User: The target is peptidoglycan-associated lipoprotein from Pasteurella multocida.

Target sequence: CGSSKKDESAGQMFGGYSVQDLQQRYNTVYFGFDKYNIEGEYVQILDAHAAFLNATPATKVVVEGNTDERGTPEYNIALGQRRADAVKHYLSAKGVQAGQVSTVSYGEEKPAVLGHDEAAYSKNRRAVLAY

Starting nanobody, numbered sequentially: EVQLVESGGGLVQPGGSLRLSCAASGRTISNFAMAWYRQAPGKGRELVAGISPFGSTNYADSVKGRFTISRDNAKNTLYLQMNSLRPEDTAVYYCAADDTSGGIPRFSDPGGFDYWGQGTLVTVSS

Backbone model:
């Protein structure tokens, strides 16, 4: 029966995380201002996502790149794309097949937090792994 | 809600050691990201050390090899062991925590942490 509320990976852990936690809680990489490098605190969750994707070849993820509002929309589309690409390149280095990962950039157009201060900006500078 | 209470600060001579504790109450901290920050007079808060929910640690370059961050989930407590203390380590030390409901915050960004203690003063002086 395919209607069970318990998914088939309920007891399975990747890097110490459940699949549900990876998909719903630990799916975001944050970046410094004007940066797209992956900082060390995110390595563990990305390794876990890679392990999950490698174990489930039919599963696909979209990496959504985002920026805060500072700069032009055109600059921010490009920066968001670099952020998304950085995550995709990390996953590829861990063996994830290119067909499982696509990228998109929203630039500044989909803020997680509205506002014009560093508290809002720090939460908007992100890449999100969307399953 | 989570409440954080730091203890263990005080006056110590250069070369000495202190262990700071941060007791958490209200919620268990097992899947929290936690960190120690410090603020010297007239300065902004700077990262000292951070620890992820599963134990990865980050240290400021100025404290590597001298300070050790750890947590005891059974006691709901975060620790900072500070060895080889220097006068430039003099500051108010703050415990910070985030429940990671929005993911793991950047340790370089104190604004990403929702919960803060009141601070404990460490003075390193002859």
């Amino acid at each position: 029966c395919g209607s069970s509320k318990k998914d088939e990976s309920a007891g399975q852990m990747f890097g110490g995380y459940s699949v549900q936690d990876l998909q719903q809680r630990y799916n975001t990489v944050y970046f410094g201002f004007d940066k797209y490098n992956i900082e060390g605190e995110y390595v563990q969750i990305l390794d876990a996502h890679a392990a999950f994707l490698n174990a489930t070849p039919a599963t696909k993820v979209v990496v959504e790149g985002n920026t805060d509002e500072r700069g032009t929309p055109e600059y921010n589309i490009a920066l968001g794309q670099r952020r998304a690409d950085a995550v995709k390149h990390y996953l590829s280095a861990k063996g994830v097949q290119a067909g499982q990962v696509s990228t998109v950039s929203y630039g500044e157009e989909k803020p997680a937090v509205l506002g014009h201060d560093e508290a809002a900006y720090s939460k908007n500078r992100r890449a999100v792994l969307a399953y | 809600e989570v409440q954080l209470v730091e203890s263990g600060g005080g006056l110590v001579q250069p070369g000495g050691s202190l262990r700071l504790s941060c007791a958490a109450s209200g919620r268990t901290i097992s899947n929290f990201a936690m960190a120690w920050y410090r603020q010297a007079p007239g300065k902004g808060r700077e990262l000292v050390a951070g620890i992820s929910p599963f134990g990865s640690t980050n240290y400021a370059d100025s404290v590597k090899g001298r300070f050790t961050i750890s947590r005891d989930n059974a006691k709901n407590t975060l620790y900072l062991q500070m060895n080889s203390l220097r006068p430039e380590d003099t500051a108010v030390y703050y415990c910070a925590a985030d429940d990671t409901s929005g993911g793991i915050p950047r340790f370089s960004d104190p604004g990403g942490f929702d919960y803060w203690g009141q601070g404990t003063l460490v003075t390193v002086s002859s």

All structures and binding changes here are computed predictions, unconfirmed by measurement.

Is pairing the binder mutations p.Thr100Met and p.Pro105Arg expected to enhance or reduce affinity?

Expert: It is expected to reduce it greatly. In the binder's CDR3, Thr100 hydrogen-bonds to target Arg25 and Tyr26, while Pro105 grazes target Glu41 and Tyr42. The mutant cannot be placed reliably, and neither mutation can be blamed individually.

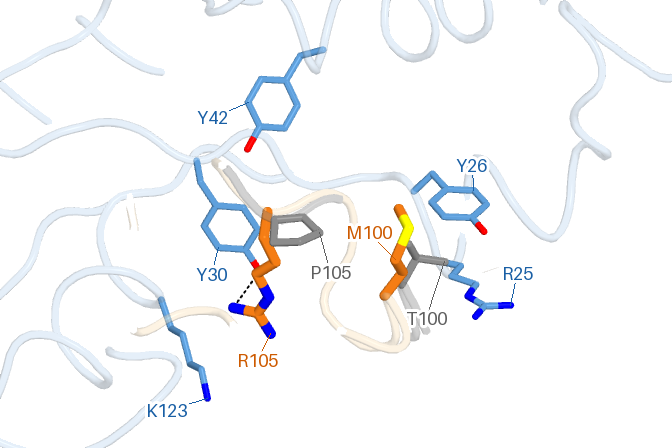
Mutations p.Thr100Met and p.Pro105Arg are shown with target Arg25, Tyr26 and Tyr42, with old side chains gray, new ones orange and target residues blue. Only one of the repeated predictions is pictured each time, with dashes for its possible hydrogen bonds; the discussion ignores those that don't recur across predictions.

User: Does p.Phe107Leu reduce the binder's affinity?

Expert: No, predicted affinity increases, making this the running best. Like phenylalanine, leucine at this CDR3 position rests against target Glu41 and hydrogen-bonds to it through the backbone. The smaller hydrophobic side chain may fit more comfortably, and binder Asp109 also loses a potentially repulsive approach to target Glu118.

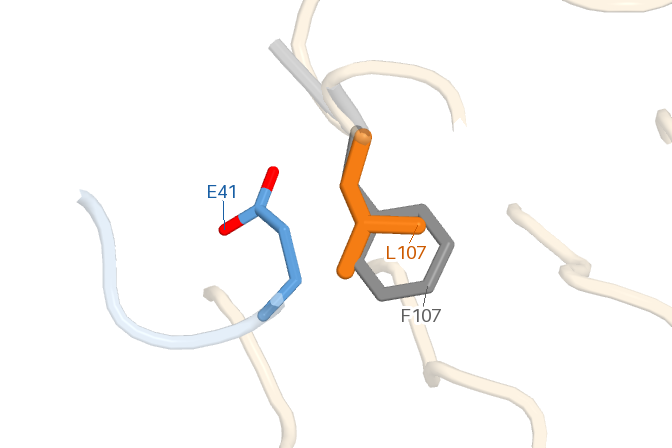
Mutation p.Phe107Leu is shown with target Glu41.

User: Is the mutant with p.Thr100Val and p.Arg106Leu a stronger binder than the running best?

Expert: No, it is predicted to be equivalent and is not kept. Val100 trades a hydrogen bond to target Tyr26 for packing alone. In CDR3, Leu106 gives up arginine's salt bridge to target Glu39 but still lies against target Tyr30 and Phe31. New salt bridges elsewhere, to target Lys123 and Arg125, may compensate.

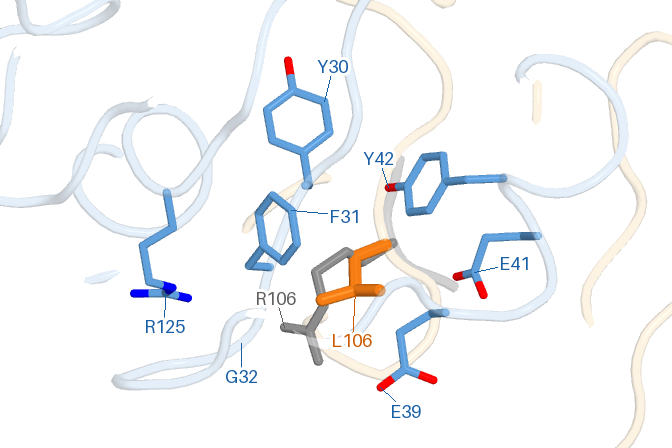
Mutation p.Arg106Leu is shown with target Tyr30, Phe31, Glu39 and Tyr42.

User: Is p.Ser101Arg expected to be affinity-enhancing or affinity-reducing?

Expert: It is expected to be reducing. Either side chain at this CDR3 position only brushes target Arg25. The cost may be indirect, since Phe54 in the binder's CDR2 loses its packing against target Gln44 and Ile45.

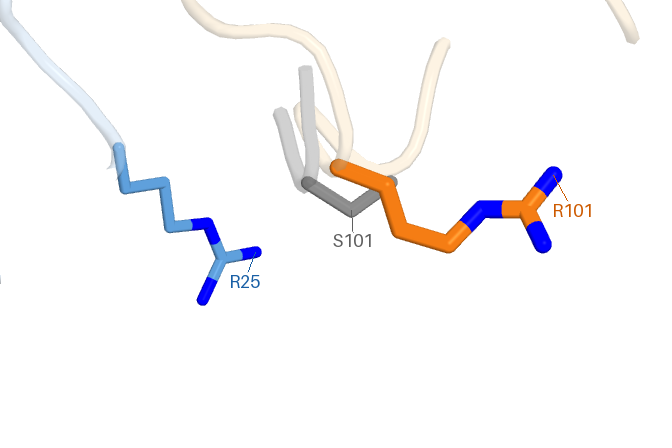
Mutation p.Ser101Arg is shown with target Arg25.

User: Does p.Ser56Phe lower affinity?

Expert: No, modelled affinity seems steady, so the running best stands. Binder Ser56, in CDR2, hardly reaches the target, whereas phenylalanine covers target Gly40 and Glu41. That gain may be offset as binder Phe54 leaves target Gln44 and Ile45.

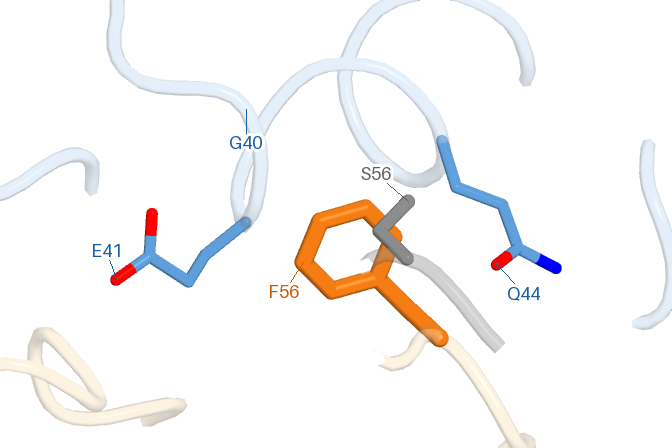
Mutation p.Ser56Phe is shown with target Gly40, Glu41 and Gln44.

User: Is the p.Thr100Gln mutant stronger than the running best?

Expert: No, its predicted binding is equivalent, and threonine stays. Glutamine preserves the hydrogen bond to target Tyr26 but not the packing. Elsewhere, binder Ser52 gains a hydrogen bond to target Gln44 while binder Phe54 loses several contacts, perhaps an even trade.

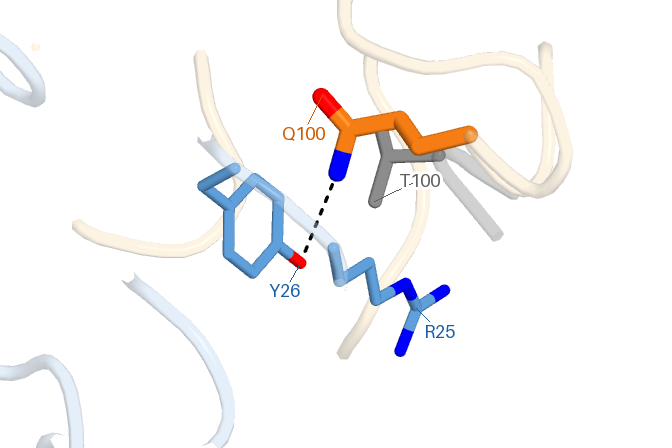
Mutation p.Thr100Gln is shown with target Arg25 and Tyr26.

User: Should p.Gly103Glu with p.Arg106Glu enhance or reduce affinity?

Expert: The pair is expected to reduce it sharply. Gly103 in CDR3 skims target Arg25 and Tyr26, and binder Arg106 pairs with target Glu39. No dependable complex emerges for the mutant. Reversing the charge could repel Glu39, and losing glycine could strain the loop, but these effects are not separated.

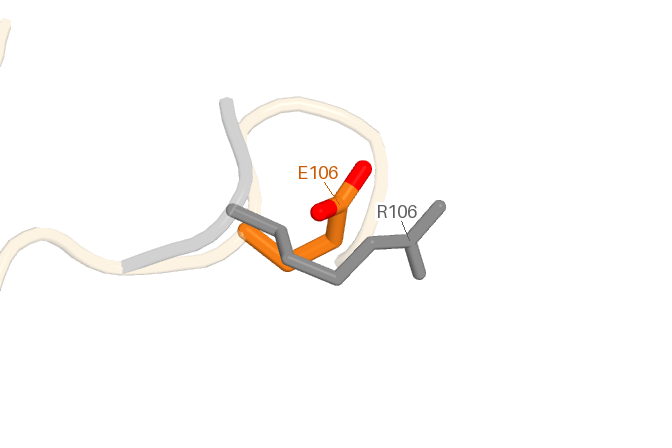
Mutation p.Arg106Glu is shown with the old binder overlaid on the new pose and no target residue close enough to draw.

User: Does p.Arg106Pro reduce affinity?

Expert: Yes, predicted affinity falls steeply. Besides its salt bridge, binder Arg106 lies against target Tyr30, Phe31 and Tyr42 and makes a backbone hydrogen bond to the last. With proline, the binding mode is uncertain. Since leucine is tolerated in a double mutant, proline's backbone constraint may matter more than the lost charge.

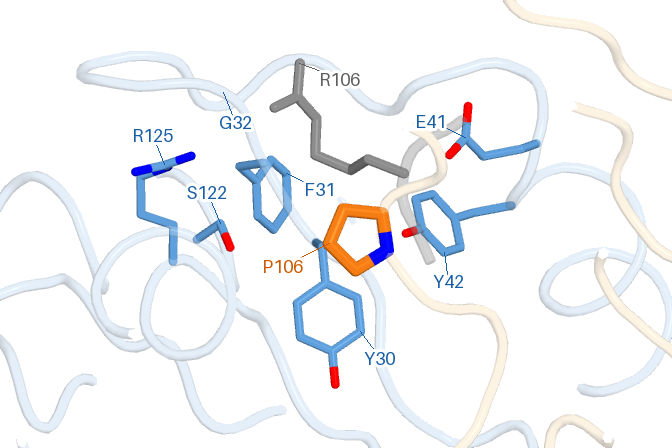
Mutation p.Arg106Pro is shown with target Tyr30, Phe31 and Tyr42.

User: Is the p.Pro105Tyr mutant a stronger binder than the running best?

Expert: No, it is predicted to be far weaker, with no reliable placement. Proline's faint contact with target Glu41 and Tyr42 does not explain this. Its rigid ring may instead shape CDR3 so that its neighbours reach the target.

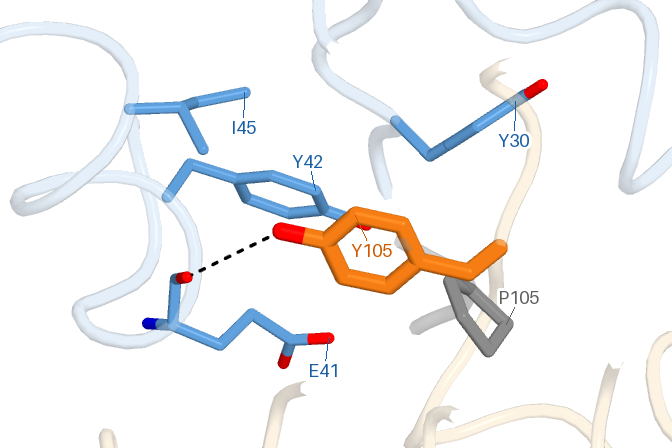
Mutation p.Pro105Tyr is shown with target Tyr30, Glu41, Tyr42 and Ile45.

User: Is p.Leu107Arg expected to raise or lower affinity?

Expert: It is expected to lower it greatly. Leucine sits against target Glu41, and although arginine offers an opposite charge, the mutant finds no convincing fit. This position may depend on packing against the glutamate's nonpolar stretch.

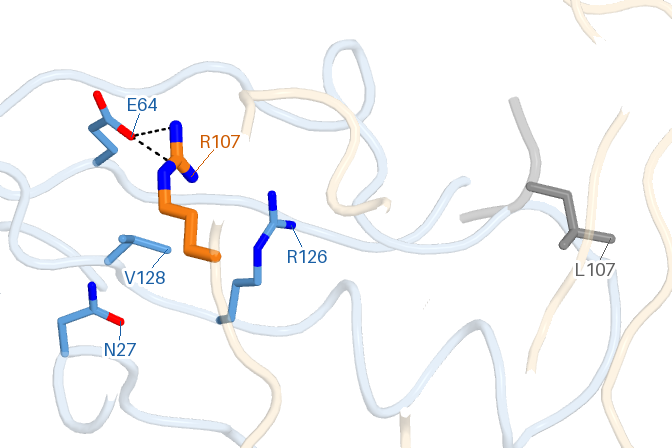
Mutation p.Leu107Arg is shown with target Asn27, Glu64, Arg126 and Val128, with the old binder overlaid on the new pose.

User: Does p.Ser56Asn reduce affinity?

Expert: Yes, computed affinity decreases. Serine lightly touches target Gly40, Glu41 and Gln44, while asparagine grazes only Gln44. The penalty may arise elsewhere: binder Thr100 loses its hydrogen bond to target Tyr26, and binder Ile104 its packing against target Glu41.

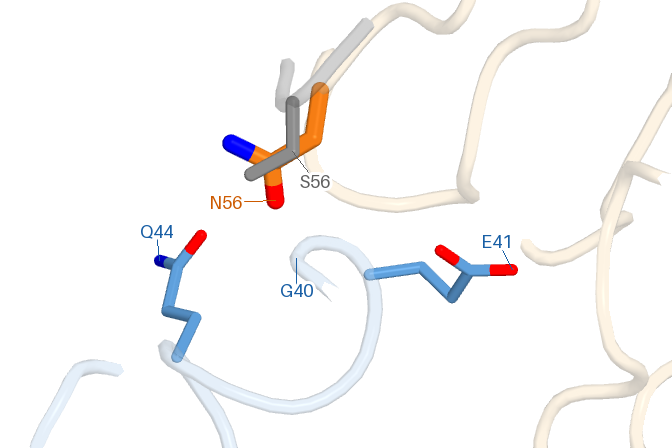
Mutation p.Ser56Asn is shown with target Gly40, Glu41 and Gln44.

User: Does the p.Ile104Ser mutant bind more strongly than the running best?

Expert: No, its predicted binding is much weaker. Ile104 in CDR3 nestles against target Tyr26, Glu41 and Tyr42, whereas the mutant has no trustworthy pose. Small, polar serine probably cannot replace the hydrophobic surface that meets those two rings.

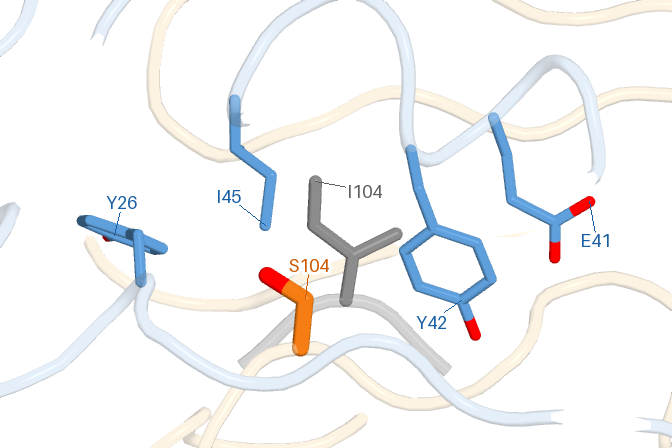
Mutation p.Ile104Ser is shown with target Tyr26, Glu41, Tyr42 and Ile45.

User: Are p.Asn31Phe and p.Thr100Gln together expected to enhance or reduce affinity?

Expert: They are expected to reduce it. Binder Asn31, in CDR1, just reaches target Tyr26, and its replacement makes no consistent contact. Binder position 100 also loses its hydrogen bond to that tyrosine. Because p.Thr100Gln alone is neutral, the phenylalanine or the combination is probably responsible.

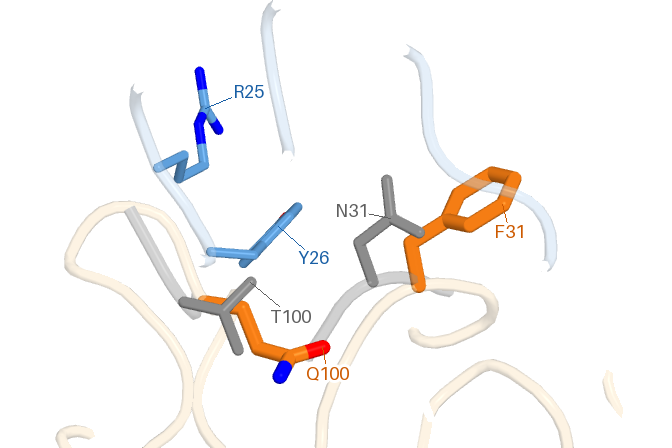
Mutations p.Asn31Phe and p.Thr100Gln are shown with target Arg25 and Tyr26.

User: Does p.Leu107Asn lower affinity?

Expert: Yes, predicted affinity drops sharply. Leucine's contact with target Glu41 gives way to an uncertain pose. Asparagine is similar in size but polar, which supports the inference that this position needs a hydrophobic side chain.

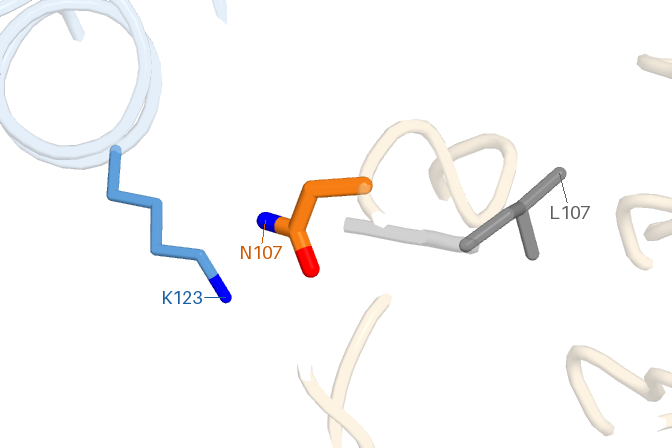
Mutation p.Leu107Asn is shown with target Lys123, with the old binder overlaid on the new pose.

User: Is the mutant combining p.Ser56Phe and p.Ser101Arg stronger than the running best?

Expert: Yes, it is predicted to be stronger, and both mutations join Leu107 in the running best. Binder Phe56 adds packing against target Gly40 and Glu41, now without costing binder Phe54 its contacts, and binder Asp109 gains a salt bridge to target Arg125. Binder Arg101, like serine, scarcely meets target Arg25. Separately the mutations are neutral and harmful, respectively, so the benefit appears to depend on their pairing.

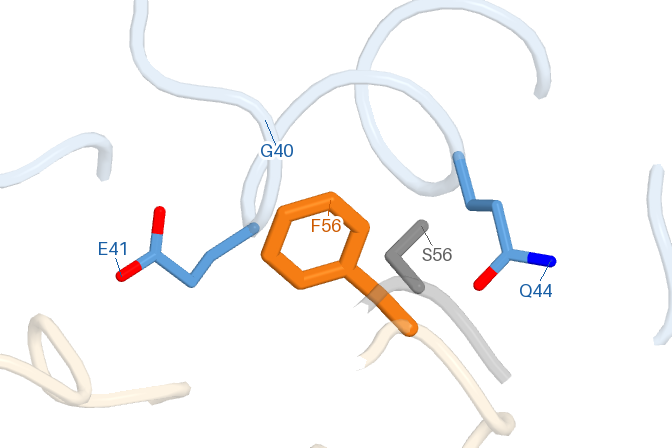
Mutation p.Ser56Phe is shown with target Gly40, Glu41 and Gln44.

User: Is p.Ser108Tyr expected to be affinity-enhancing or affinity-reducing?

Expert: It is expected to be strongly reducing. Ser108 in CDR3 has only marginal contact with target Glu41, yet the mutant cannot be positioned with confidence. The contacts leave this unexplained, though a bulky ring might distort the loop.

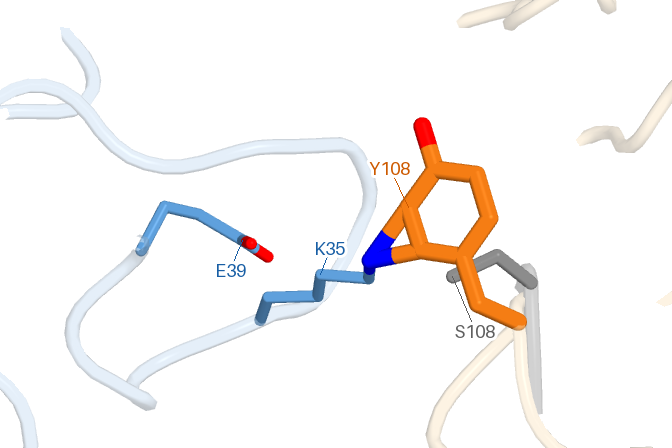
Mutation p.Ser108Tyr is shown with target Lys35 and Glu39, with the old binder overlaid on the new pose.

User: Does p.Gly102Trp reduce affinity?

Expert: No, predicted affinity rises slightly, and this becomes the running best. Tryptophan at this CDR3 position keeps glycine's backbone hydrogen bond to target Tyr30, while binder Ile104 loses packing against target Tyr42. The ring seems to be accommodated, but no new contact explains the small gain.

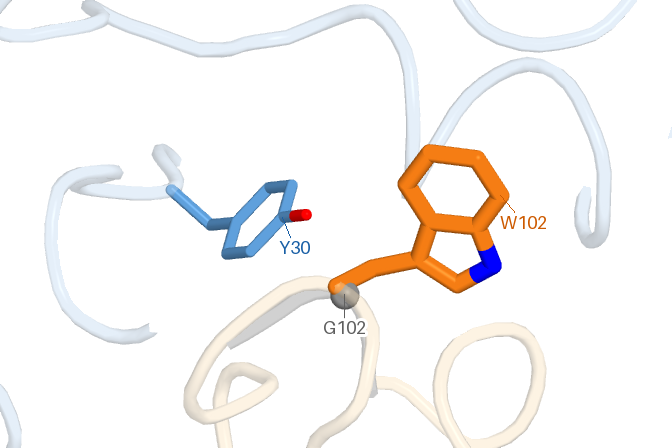
Mutation p.Gly102Trp is shown with target Tyr30.

User: Is the mutant with p.Trp102Gln and p.Asp109Phe stronger than the running best?

Expert: No, it is predicted to be far weaker, with no dependable pose. In the running best, Trp102 bonds to target Tyr30, and Asp109 in CDR3 pairs with target Arg125 despite lying near target Glu118. Losing that salt bridge may hurt, but neither mutation is examined alone.

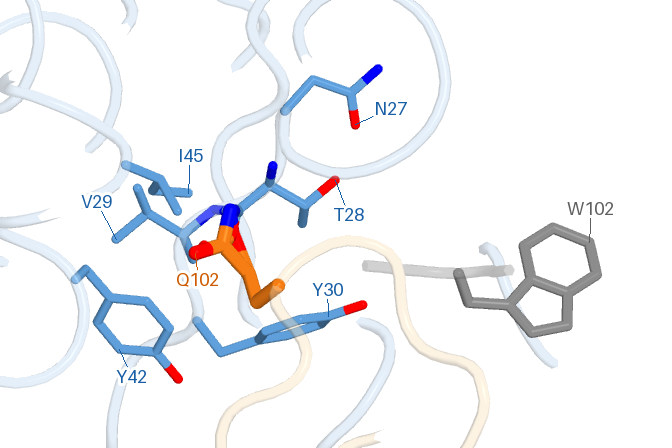
Mutation p.Trp102Gln is shown with target Thr28, Tyr30 and Tyr42, with the old binder overlaid on the new pose.

User: Which design is best overall, and what does this target want from a binder?

Expert: The best carries p.Ser56Phe, p.Ser101Arg, p.Gly102Trp and p.Phe107Leu, and is predicted to bind far better than the start.

Its sequence is: EVQLVESGGGLVQPGGSLRLSCAASGRTISNFAMAWYRQAPGKGRELVAGISPFGFTNYADSVKGRFTISRDNAKNTLYLQMNSLRPEDTAVYYCAADDTRWGIPRLSDPGGFDYWGQGTLVTVSS

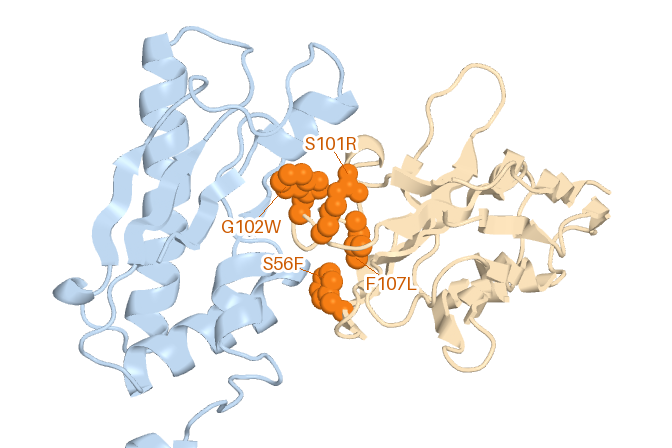
The whole final complex is shown with the target pale blue, the binder pale orange and side chains that differ from the start as orange spheres.

The predictions favor an interface carried by CDR3, with hydrophobic Ile104 against target Tyr26 and Leu107 against target Glu41. Binder position 106 appears to need a side chain that packs against target Tyr30 and Phe31, with arginine adding a salt bridge to target Glu39. Binder Asp99 and Thr100 hydrogen-bond to target Arg25, the backbone of binder Trp102 engages target Tyr30, and the acidic binder residues Asp109 and Asp114 pair with target Arg125 and Lys123.

In CDR2, they favor aromatic packing: Phe54 against target Tyr17, Tyr26, Gln44 and Ile45, and Phe56 against target Gly40 and Glu41, the latter helping when accompanied by binder Arg101.

They disfavor binders with serine at 104, polar or charged residues at 107, proline at 106, or tyrosine in place of Pro105 or Ser108, two residues that make little contact but may preserve the loop's shape.